Target, PTS mannose/fructose/sorbose transporter subunit IIB from Erysipelotrichales: MDIILGRLDNRLLHGIIATQWVQHTACERLMIIDDEVALDSQKKDIMRIAKPAGMPLSIITTQTAVDNFKKGKYSGKRVFVVARKPQTFLTLQKQGITIAALNIGGSAGEKDETIKLYGRYSCSEADQKCLEALKAAGVRMFMQYVPADTKIEY

Starting minibinder: QEEEDEDEDDEEDEEEQLQRSINVMVQHSGPFKKIYESVKRKYAGQSKRVLKRALYQAFQRYVFKNFFGDDDDDDQ

Predicted structure:
């Protein structure tokens, strides 16, 4: 598997990720995929300070992630990917990058995010279509905010 | 070709990467500069390794609290 776990989280790298999910996944690389943050040097510097010590960190665009996975740059590594939008994971999946599971974590609560999946995540109709496409492609998905919570299958 | 920094996460590169990020934030952020000065004063006389670890921990706590929110975002 190219990606051992994906997570949808509008806050990208924050305390729950750094102190709970990274350890829980036993990942060897933490990867933030966000086309805006990847071009923002200040946000990247802040994330490098926030990451767990000794954890390789990628902060890259979607296209860079596709290119790097396809050329085998992360071959043999346990990669944990965090992104804000379901479309990011659908794009990876459509490019042949394998995703073992997708965790639906937290959303921003934007006005167009009217479809509630569980207490921490609501999405737009466009996002829901991406989640349905991922499900139809065989990606296992579950809602769980922290590792101690009970999983809710999607 | 154009190297984004996604490959700099080797063990040695991680320490250099972290140090560069800290230096940039201290240079451009008043709160980071204050933390830097406070920790340097508190750990005066300690080894460079002990000081670096203390700085990292102080900066990381600050970043979690002030830029990313914390685990208590369901708190009032």
């Amino acid at each position: 598997m190219d990606i051992i776990l994906g997570r949808l989280d509008n806050r990208l790298l924050h305390g729950i990720i750094a102190t709970q999910w990274v350890q829980h996944t036993a990942c060897e690389r933490l990867m933030i995929i966000d086309d805006e943050v990847a071009l923002d040097s200040q946000k990247k510097d802040i994330m490098r300070i926030a990451k767990p010590a000794g954890m390789p960190l990628s902060i890259i665009t979607t296209q860079t992630a596709v290119d790097n996975f396809k050329k085998g740059k992360y071959s043999g590594k346990r990669v944990f990917v965090v992104a804000r939008k379901p479309q990011t994971f659908l794009t990876l999946q459509k490019q042949g990058i394998t995703i073992a599971a997708l965790n639906i974590g937290g959303s921003a609560g934007e006005k167009d995010e009217t479809i509630k999946l569980y207490g921490r995540y609501s999405c737009s109709e466009a996002d829901q279509k991406c989640l349905e496409a991922l499900k139809a492609a065989g990606v296992r998905m579950f809602m769980q905010y922290v590792p101690a919570d009970t999983k809710i299958e999607y | 070709q154009e190297e984004e920094d996604e490959d700099e996460d080797d063990e040695e590169d991680e320490e250099e990467q972290l140090q560069r990020s800290i230096n940039v934030m201290v240079q451009h952020s008043g709160p980071f500069k204050k933390i830097y000065e406070s920790v340097k004063r508190k750990y005066a006389g300690q080894s460079k390794r002990v000081l670096k670890r203390a700085l990292y921990q102080a900066f990381q706590r600050y970043v979690f609290k002030n830029f990313f929110g914390d685990d208590d975002d369901d708190d009032q």

All structures and all gains, losses and neutral effects described here were computed rather than measured.

## Variant 1: Y56R and F68Y

In predicted binding, the Y56R/F68Y variant improved on the starting design and became the running best. In binder helix 4, Y68 kept the phenylalanine's backbone hydrogen bond to target R11 and its packing against L13, H14, I46, M47 and A50. Position 56 lost its hydrogen bond to the target K51 backbone, while binder D7 gained contacts with target S58, I60 and Y74. The contacts at the mutated sites did not explain the gain.

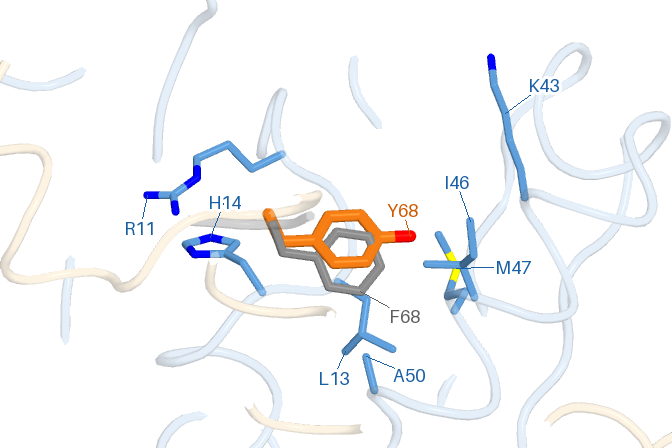
F68Y near target R11, L13, H14, I46, M47 and A50, with the old side chain gray, the new one orange and target residues blue. Here and below, any dashes link polar atoms that lie close in one sampled model; the text follows the consensus of the predictions, so the two can differ.

## Variant 2: E3M and H28K

The E3M/H28K variant was expected to bind more strongly than the running best, and both mutations were carried forward. In binder helix 2, K28 rested against target Q42, where histidine had made no steady contact, perhaps because lysine reaches farther. Position 3 had no lasting contact before or after, although its contribution was not tested separately.

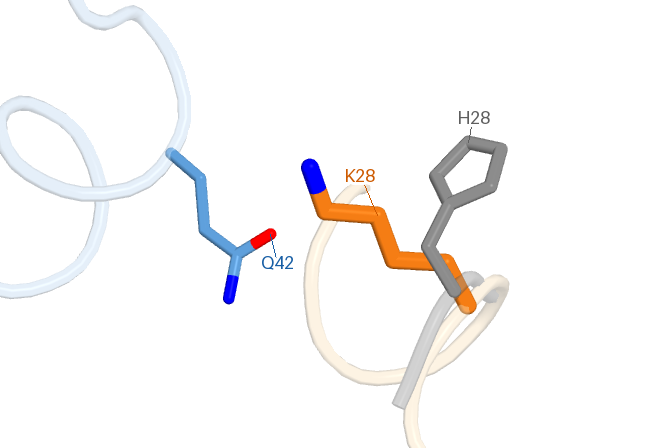
H28K beside target Q42.

## Variant 3: F67M and D71M

When F67M and D71M were applied, binding was predicted to weaken, and neither was kept. Binder M67 still met target I46, but the loop residue M71 replaced a salt bridge to target R11 with simple packing. Binder Y68 also lost touch with target A50. Removing either the charge pair or the rigid ring could account for the decline.

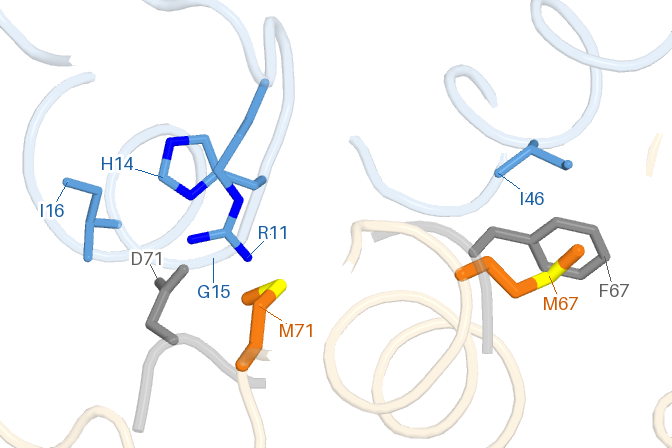
D71M and F67M with target R11, H14, G15, I16 and I46.

## Variant 4: S21A, F32M and G69E

After S21A, F32M and G69E, the binder was predicted to bind far more loosely, and the set was discarded. It could not be placed reliably on the target, so its new contacts were unknown. Previously, binder S21 had hydrogen-bonded to target D45, F32 had covered target I49, and the G69 backbone had bonded to target R11. Loss of the hydroxyl, the ring or glycine's flexibility may have mattered.

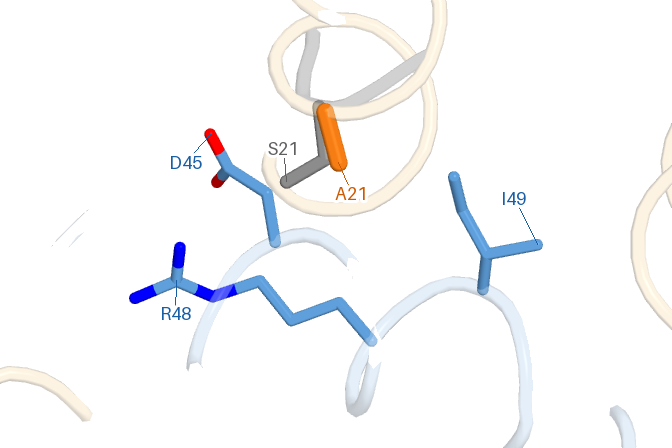
S21A with target D45, R48 and I49.

## Variant 5: I22W and D71G

In modelled binding, the I22W/D71G variant was essentially unchanged, and the running best stood. Binder W22 lay against target I49 as isoleucine had, suggesting room for a larger side chain. G71 gave up the salt bridge to target R11, while binder D7 picked up target S58, K73 and Y74. Gains and losses may have cancelled.

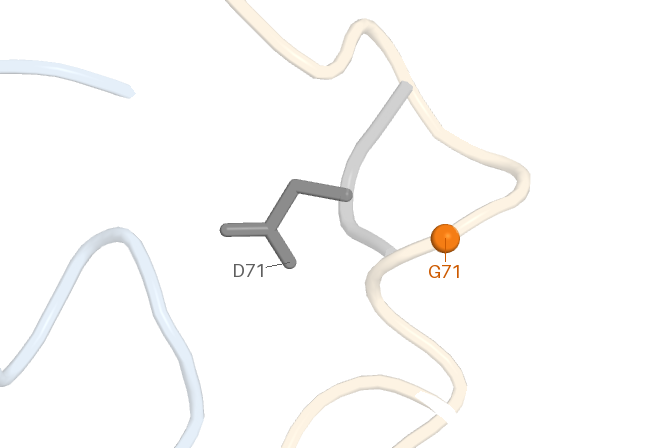
D71G, with the previous binder superimposed on the new pose.

## Variant 6: R56K and Y68D

The R56K/Y68D variant was expected to show much weaker binding than the running best and was dropped. Binder D68 retained the backbone hydrogen bond to target R11 but lost the ring's contacts with L13, H14, I46 and A50. Binder K56 only grazed target A53, against which arginine had packed. Placing a short, charged side chain at a largely nonpolar patch was the likelier cause, though it was not isolated.

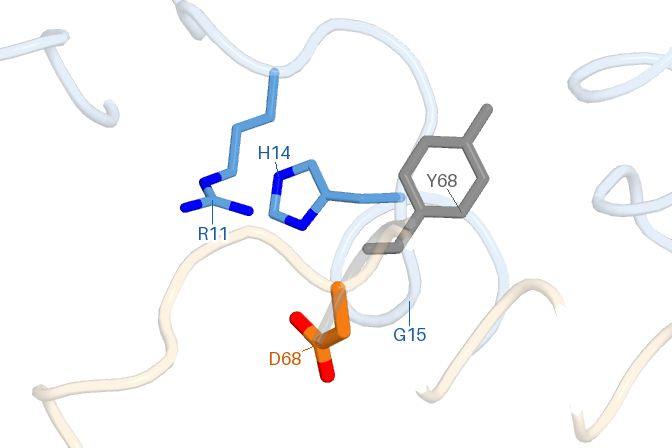
Y68D near target R11, H14 and G15, with the previous binder overlaid on the new pose.

## Variant 7: D9L and I22V

With D9L and I22V applied, the computed interaction weakened, so both were left behind. In binder helix 1, L9 exchanged a salt bridge to target R48 for packing against R48 and K51 and a backbone hydrogen bond with L57. The smaller binder V22 still touched target I49. New polar contacts from binder D7 and E8 apparently did not offset the lost charge or reduced bulk.

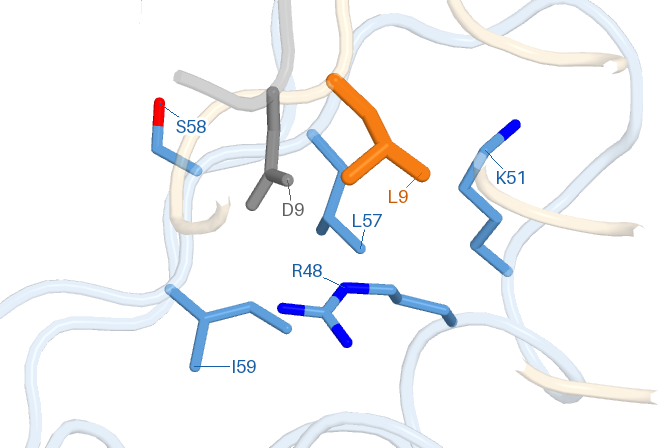
D9L among target R48, K51, L57, S58 and I59.

## Variant 8: S21T, M25N and F67L

After S21T, M25N and F67L, predicted binding was far looser, and none was retained. No dependable bound structure emerged. In the running best, binder S21 had bonded to target D45, M25 had spanned target D45, I46 and I49, and F67 had leaned on target I46. A polar asparagine plausibly suited the isoleucines poorly, but the branched threonine or missing ring could also have contributed.

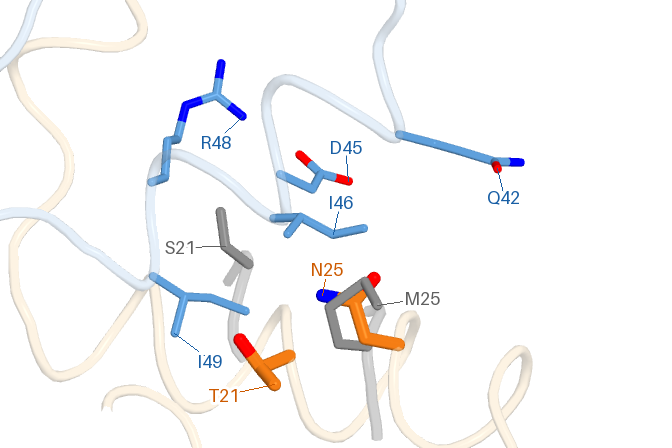
M25N and S21T with target Q42, D45, I46, R48 and I49.

## Variant 9: K28H and V63W

In predicted binding, the K28H/V63W variant was severely impaired and was set aside. Its position on the target was uncertain. Binder K28 had contacted target Q42, and V63 had fitted against target I46 and I49. Because histidine at position 28 had allowed a defined complex earlier, crowding by tryptophan seemed the more probable explanation.

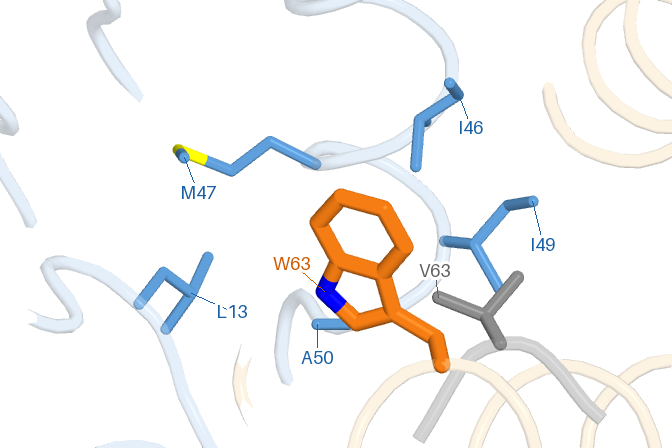
V63W with target L13, I46, M47, I49 and A50.

## Variant 10: F67Y and D70E

The F67Y/D70E variant was expected to bind more strongly than the running best and replaced it. Binder Y67 preserved the aromatic contact with target I46, and E70, like the aspartate, only brushed target R11. Binder F32 additionally reached target I46. Closer packing around that isoleucine may have helped, but neither conservative mutation could be credited alone.

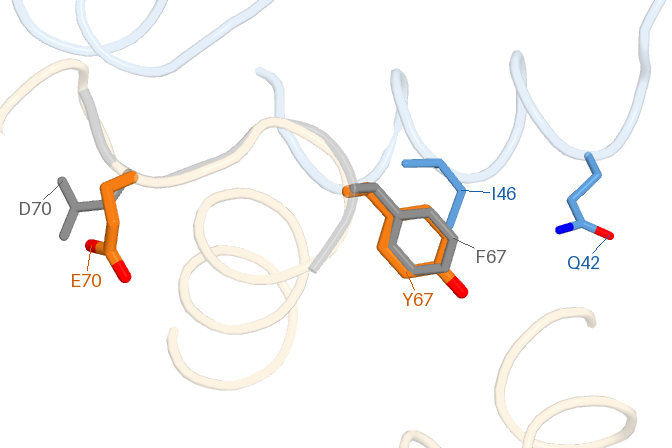
F67Y and D70E with target Q42 and I46.

## Variant 11: E14D and I22V

When E14D and I22V were introduced, binding was predicted to weaken, and the pair was not adopted. Binder D14 kept the salt bridge to target K51 and the hydrogen bond to the G54 backbone, but no longer packed against K51. Binder V22 remained on target I49. Elsewhere, binder S21 lost its hydrogen bond to target R48. Both mutations shortened a side chain, which may have loosened the fit of helix 2.

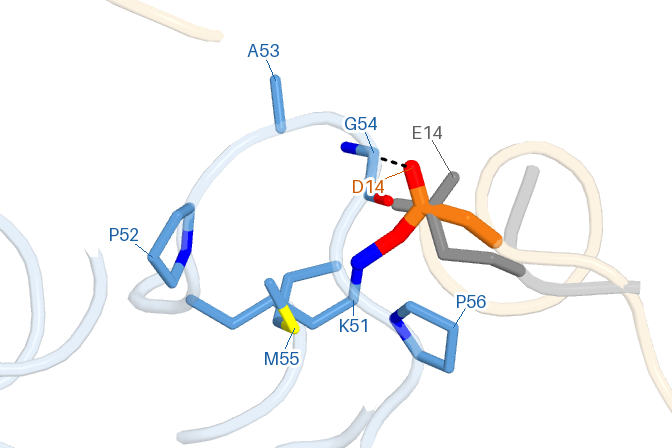
E14D beside the target loop from K51 to P56.

## Variant 12: Q60M and D75Y

After Q60M and D75Y, the binder was modelled to bind more loosely, leaving the running best in place. Binder M60 still touched target A50 but could not reproduce glutamine's hydrogen bonds to the A50 and K51 backbone. In the binder's tail, Y75 settled against target R120, Y145 and V146, where aspartate had only skimmed R120. The added packing may have been worth less than the lost hydrogen bonds.

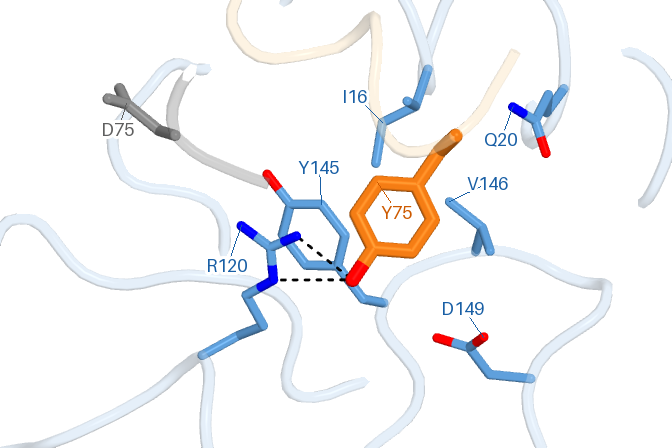
D75Y near target R120, Y145 and V146, with the previous binder superimposed on the new pose.

## Variant 13: D9L and E14D

In computed binding, the D9L/E14D variant was impaired and was not kept. Binder L9 lost the salt bridge to target R48 and contacted L57 instead. Binder D14 again held its charge pair with target K51 without the accompanying packing. The binder shifted, and its S21 disengaged from target R48. Each mutation had appeared in an earlier unfavorable pair, which cast suspicion on both without separating them.

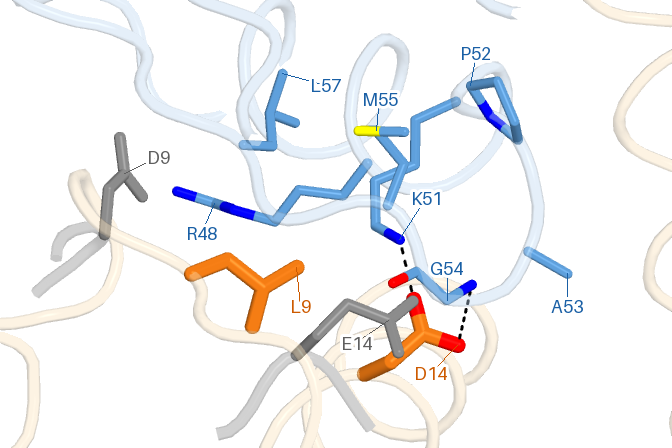
E14D and D9L with target R48, K51, G54 and L57.

## Variant 14: Y67A and D72E

The Y67A/D72E variant was expected to bind far more weakly than the running best and was discarded. Binder A67 still reached target I46, but offered only a methyl group, and binder F32 lost its own contact with that residue. Position 72 gave up merely a marginal contact with target Y145. Thinner hydrophobic cover over target I46 was therefore the more plausible cause.

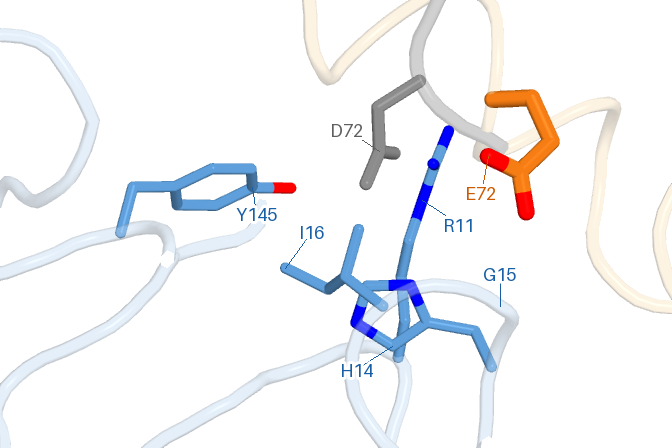
D72E with target R11, H14, G15, I16 and Y145.

## Variant 15: E8D, M25F and F64E

With E8D, M25F and F64E applied, predicted binding weakened sharply, and none was carried forward. The complex could not be modelled with confidence. Binder F64 had covered target H14, G15, A18 and A50, a surface offering little compensation for a buried carboxylate. A rigid ring at position 25 may also have fitted target D45, I46 and I49 less well than methionine. Binder E8 had lacked a stable partner.

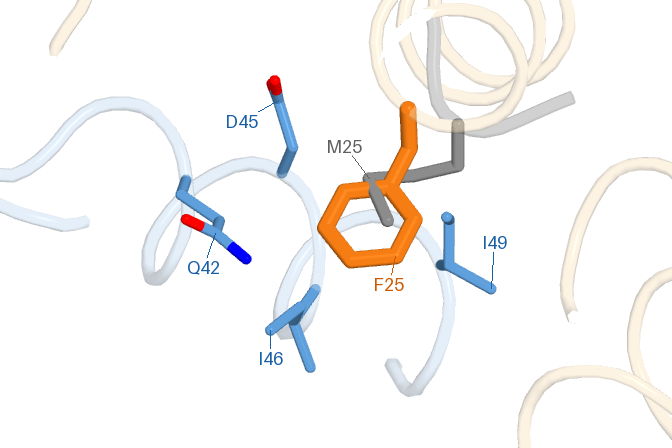
M25F with target Q42, D45, I46 and I49.

## Variant 16: E8L, L18Y and D72N

After E8L, L18Y and D72N, the binder was predicted to bind more tightly and became the running best. Binder Y18 took over leucine's contact with target I49, whereas L8 and N72 made no persistent contacts. New salt bridges joined binder D5 to target K44 and binder D7 to target K73. The broader ring or a repositioned helix 1 could have supplied the benefit.

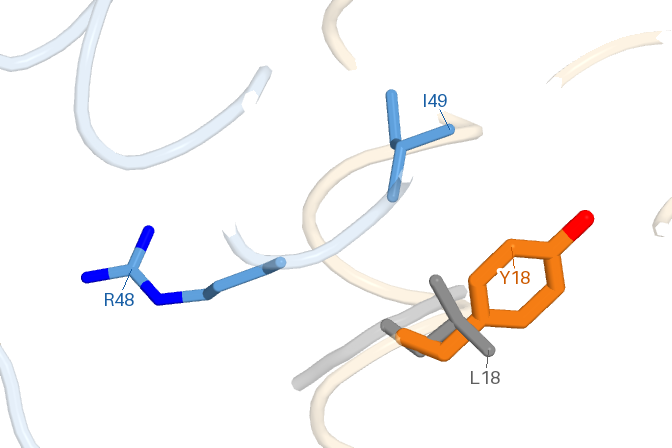
L18Y beside target R48 and I49.

## Variant 17: D10G and Y18L

In modelled binding, the D10G/Y18L variant was greatly impaired and was dropped. Binder G10 lost the aspartate's salt bridges to target R29 and K73, while L18 stayed on target I49. The pose moved, and binder D5, D7 and D9 lost their salt bridges too. Since leucine had served at position 18 earlier, the likelier cause was glycine, which removed a charge and tends to destabilize helices.

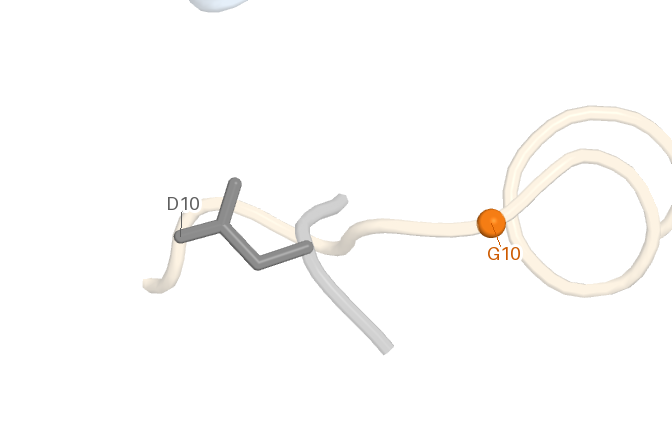
D10G, with the previous binder overlaid on the new pose.

## Variant 18: E2D and E14D

The E2D/E14D variant was expected to show weaker binding than the running best and was not adopted. Binder position 2 had no steady contact in either form. Binder D14 maintained its polar links to target K51 and G54 but lost packing along A53, G54 and M55, and binder Q17 released target K51 and the L57 backbone. Every variant containing E14D fared worse, suggesting that glutamate's length mattered beyond its charge.

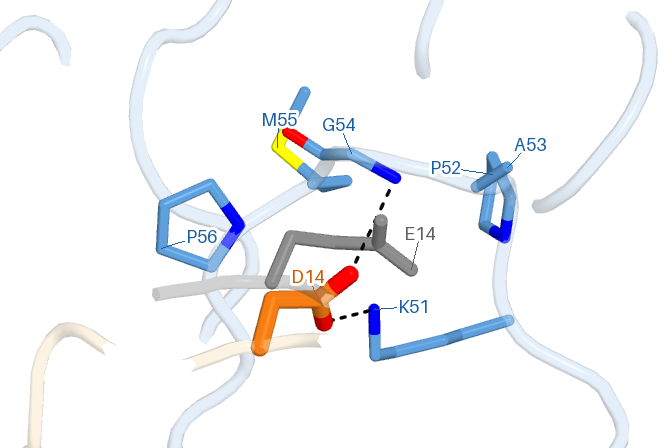
E14D with target K51, A53, G54 and M55.

## The final design and the target's preferences

The best design overall was variant 16: QEMEDEDLDDEEDEEEQYQRSINVMVQKSGPFKKIYESVKRKYAGQSKRVLKRALRQAFQRYVFKNYYGEDNDDDQ

It carried E3M, E8L, L18Y, H28K, Y56R, F67Y, F68Y, D70E and D72N. Its predicted binding was far better than that of the starting design, and its interface was modelled with confidence.

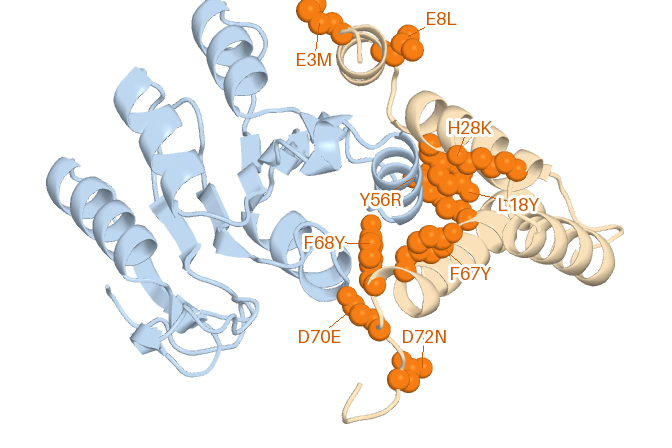
The final complex, with the target pale blue, the binder pale orange and side chains that differ from the start as orange spheres.

The predictions favored a hydrophobic face over target I46, I49 and A50, formed by binder Y18, I22, M25, F32, V63, F64, Y67 and Y68. Because mutations always came in groups, preferences at single positions remain inferences. The better designs had aromatic rings at 32, 64, 67 and 68, flexible methionine at 25 and compact valine at 63. Position 22 accommodated tryptophan, whereas the variants with valine there declined.

Around that face, the predictions favored binder S21 for hydrogen bonding to target D45 and R48, Q60 for bonding to the target K51 backbone, and a full-length glutamate at 14 against the target loop from K51 to M55. They also favored an acidic helix 1, with binder D5, D7, D9 and D10 facing the positive charges of target R29, K44, R48 and K73.

The changes to avoid, by these predictions, were charged or small polar residues within the hydrophobic face, loss of its rings, great bulk at 63, shortening of E14, and removal of the charges at 9 and 10 or the hydrogen-bonding groups at 21 and 60.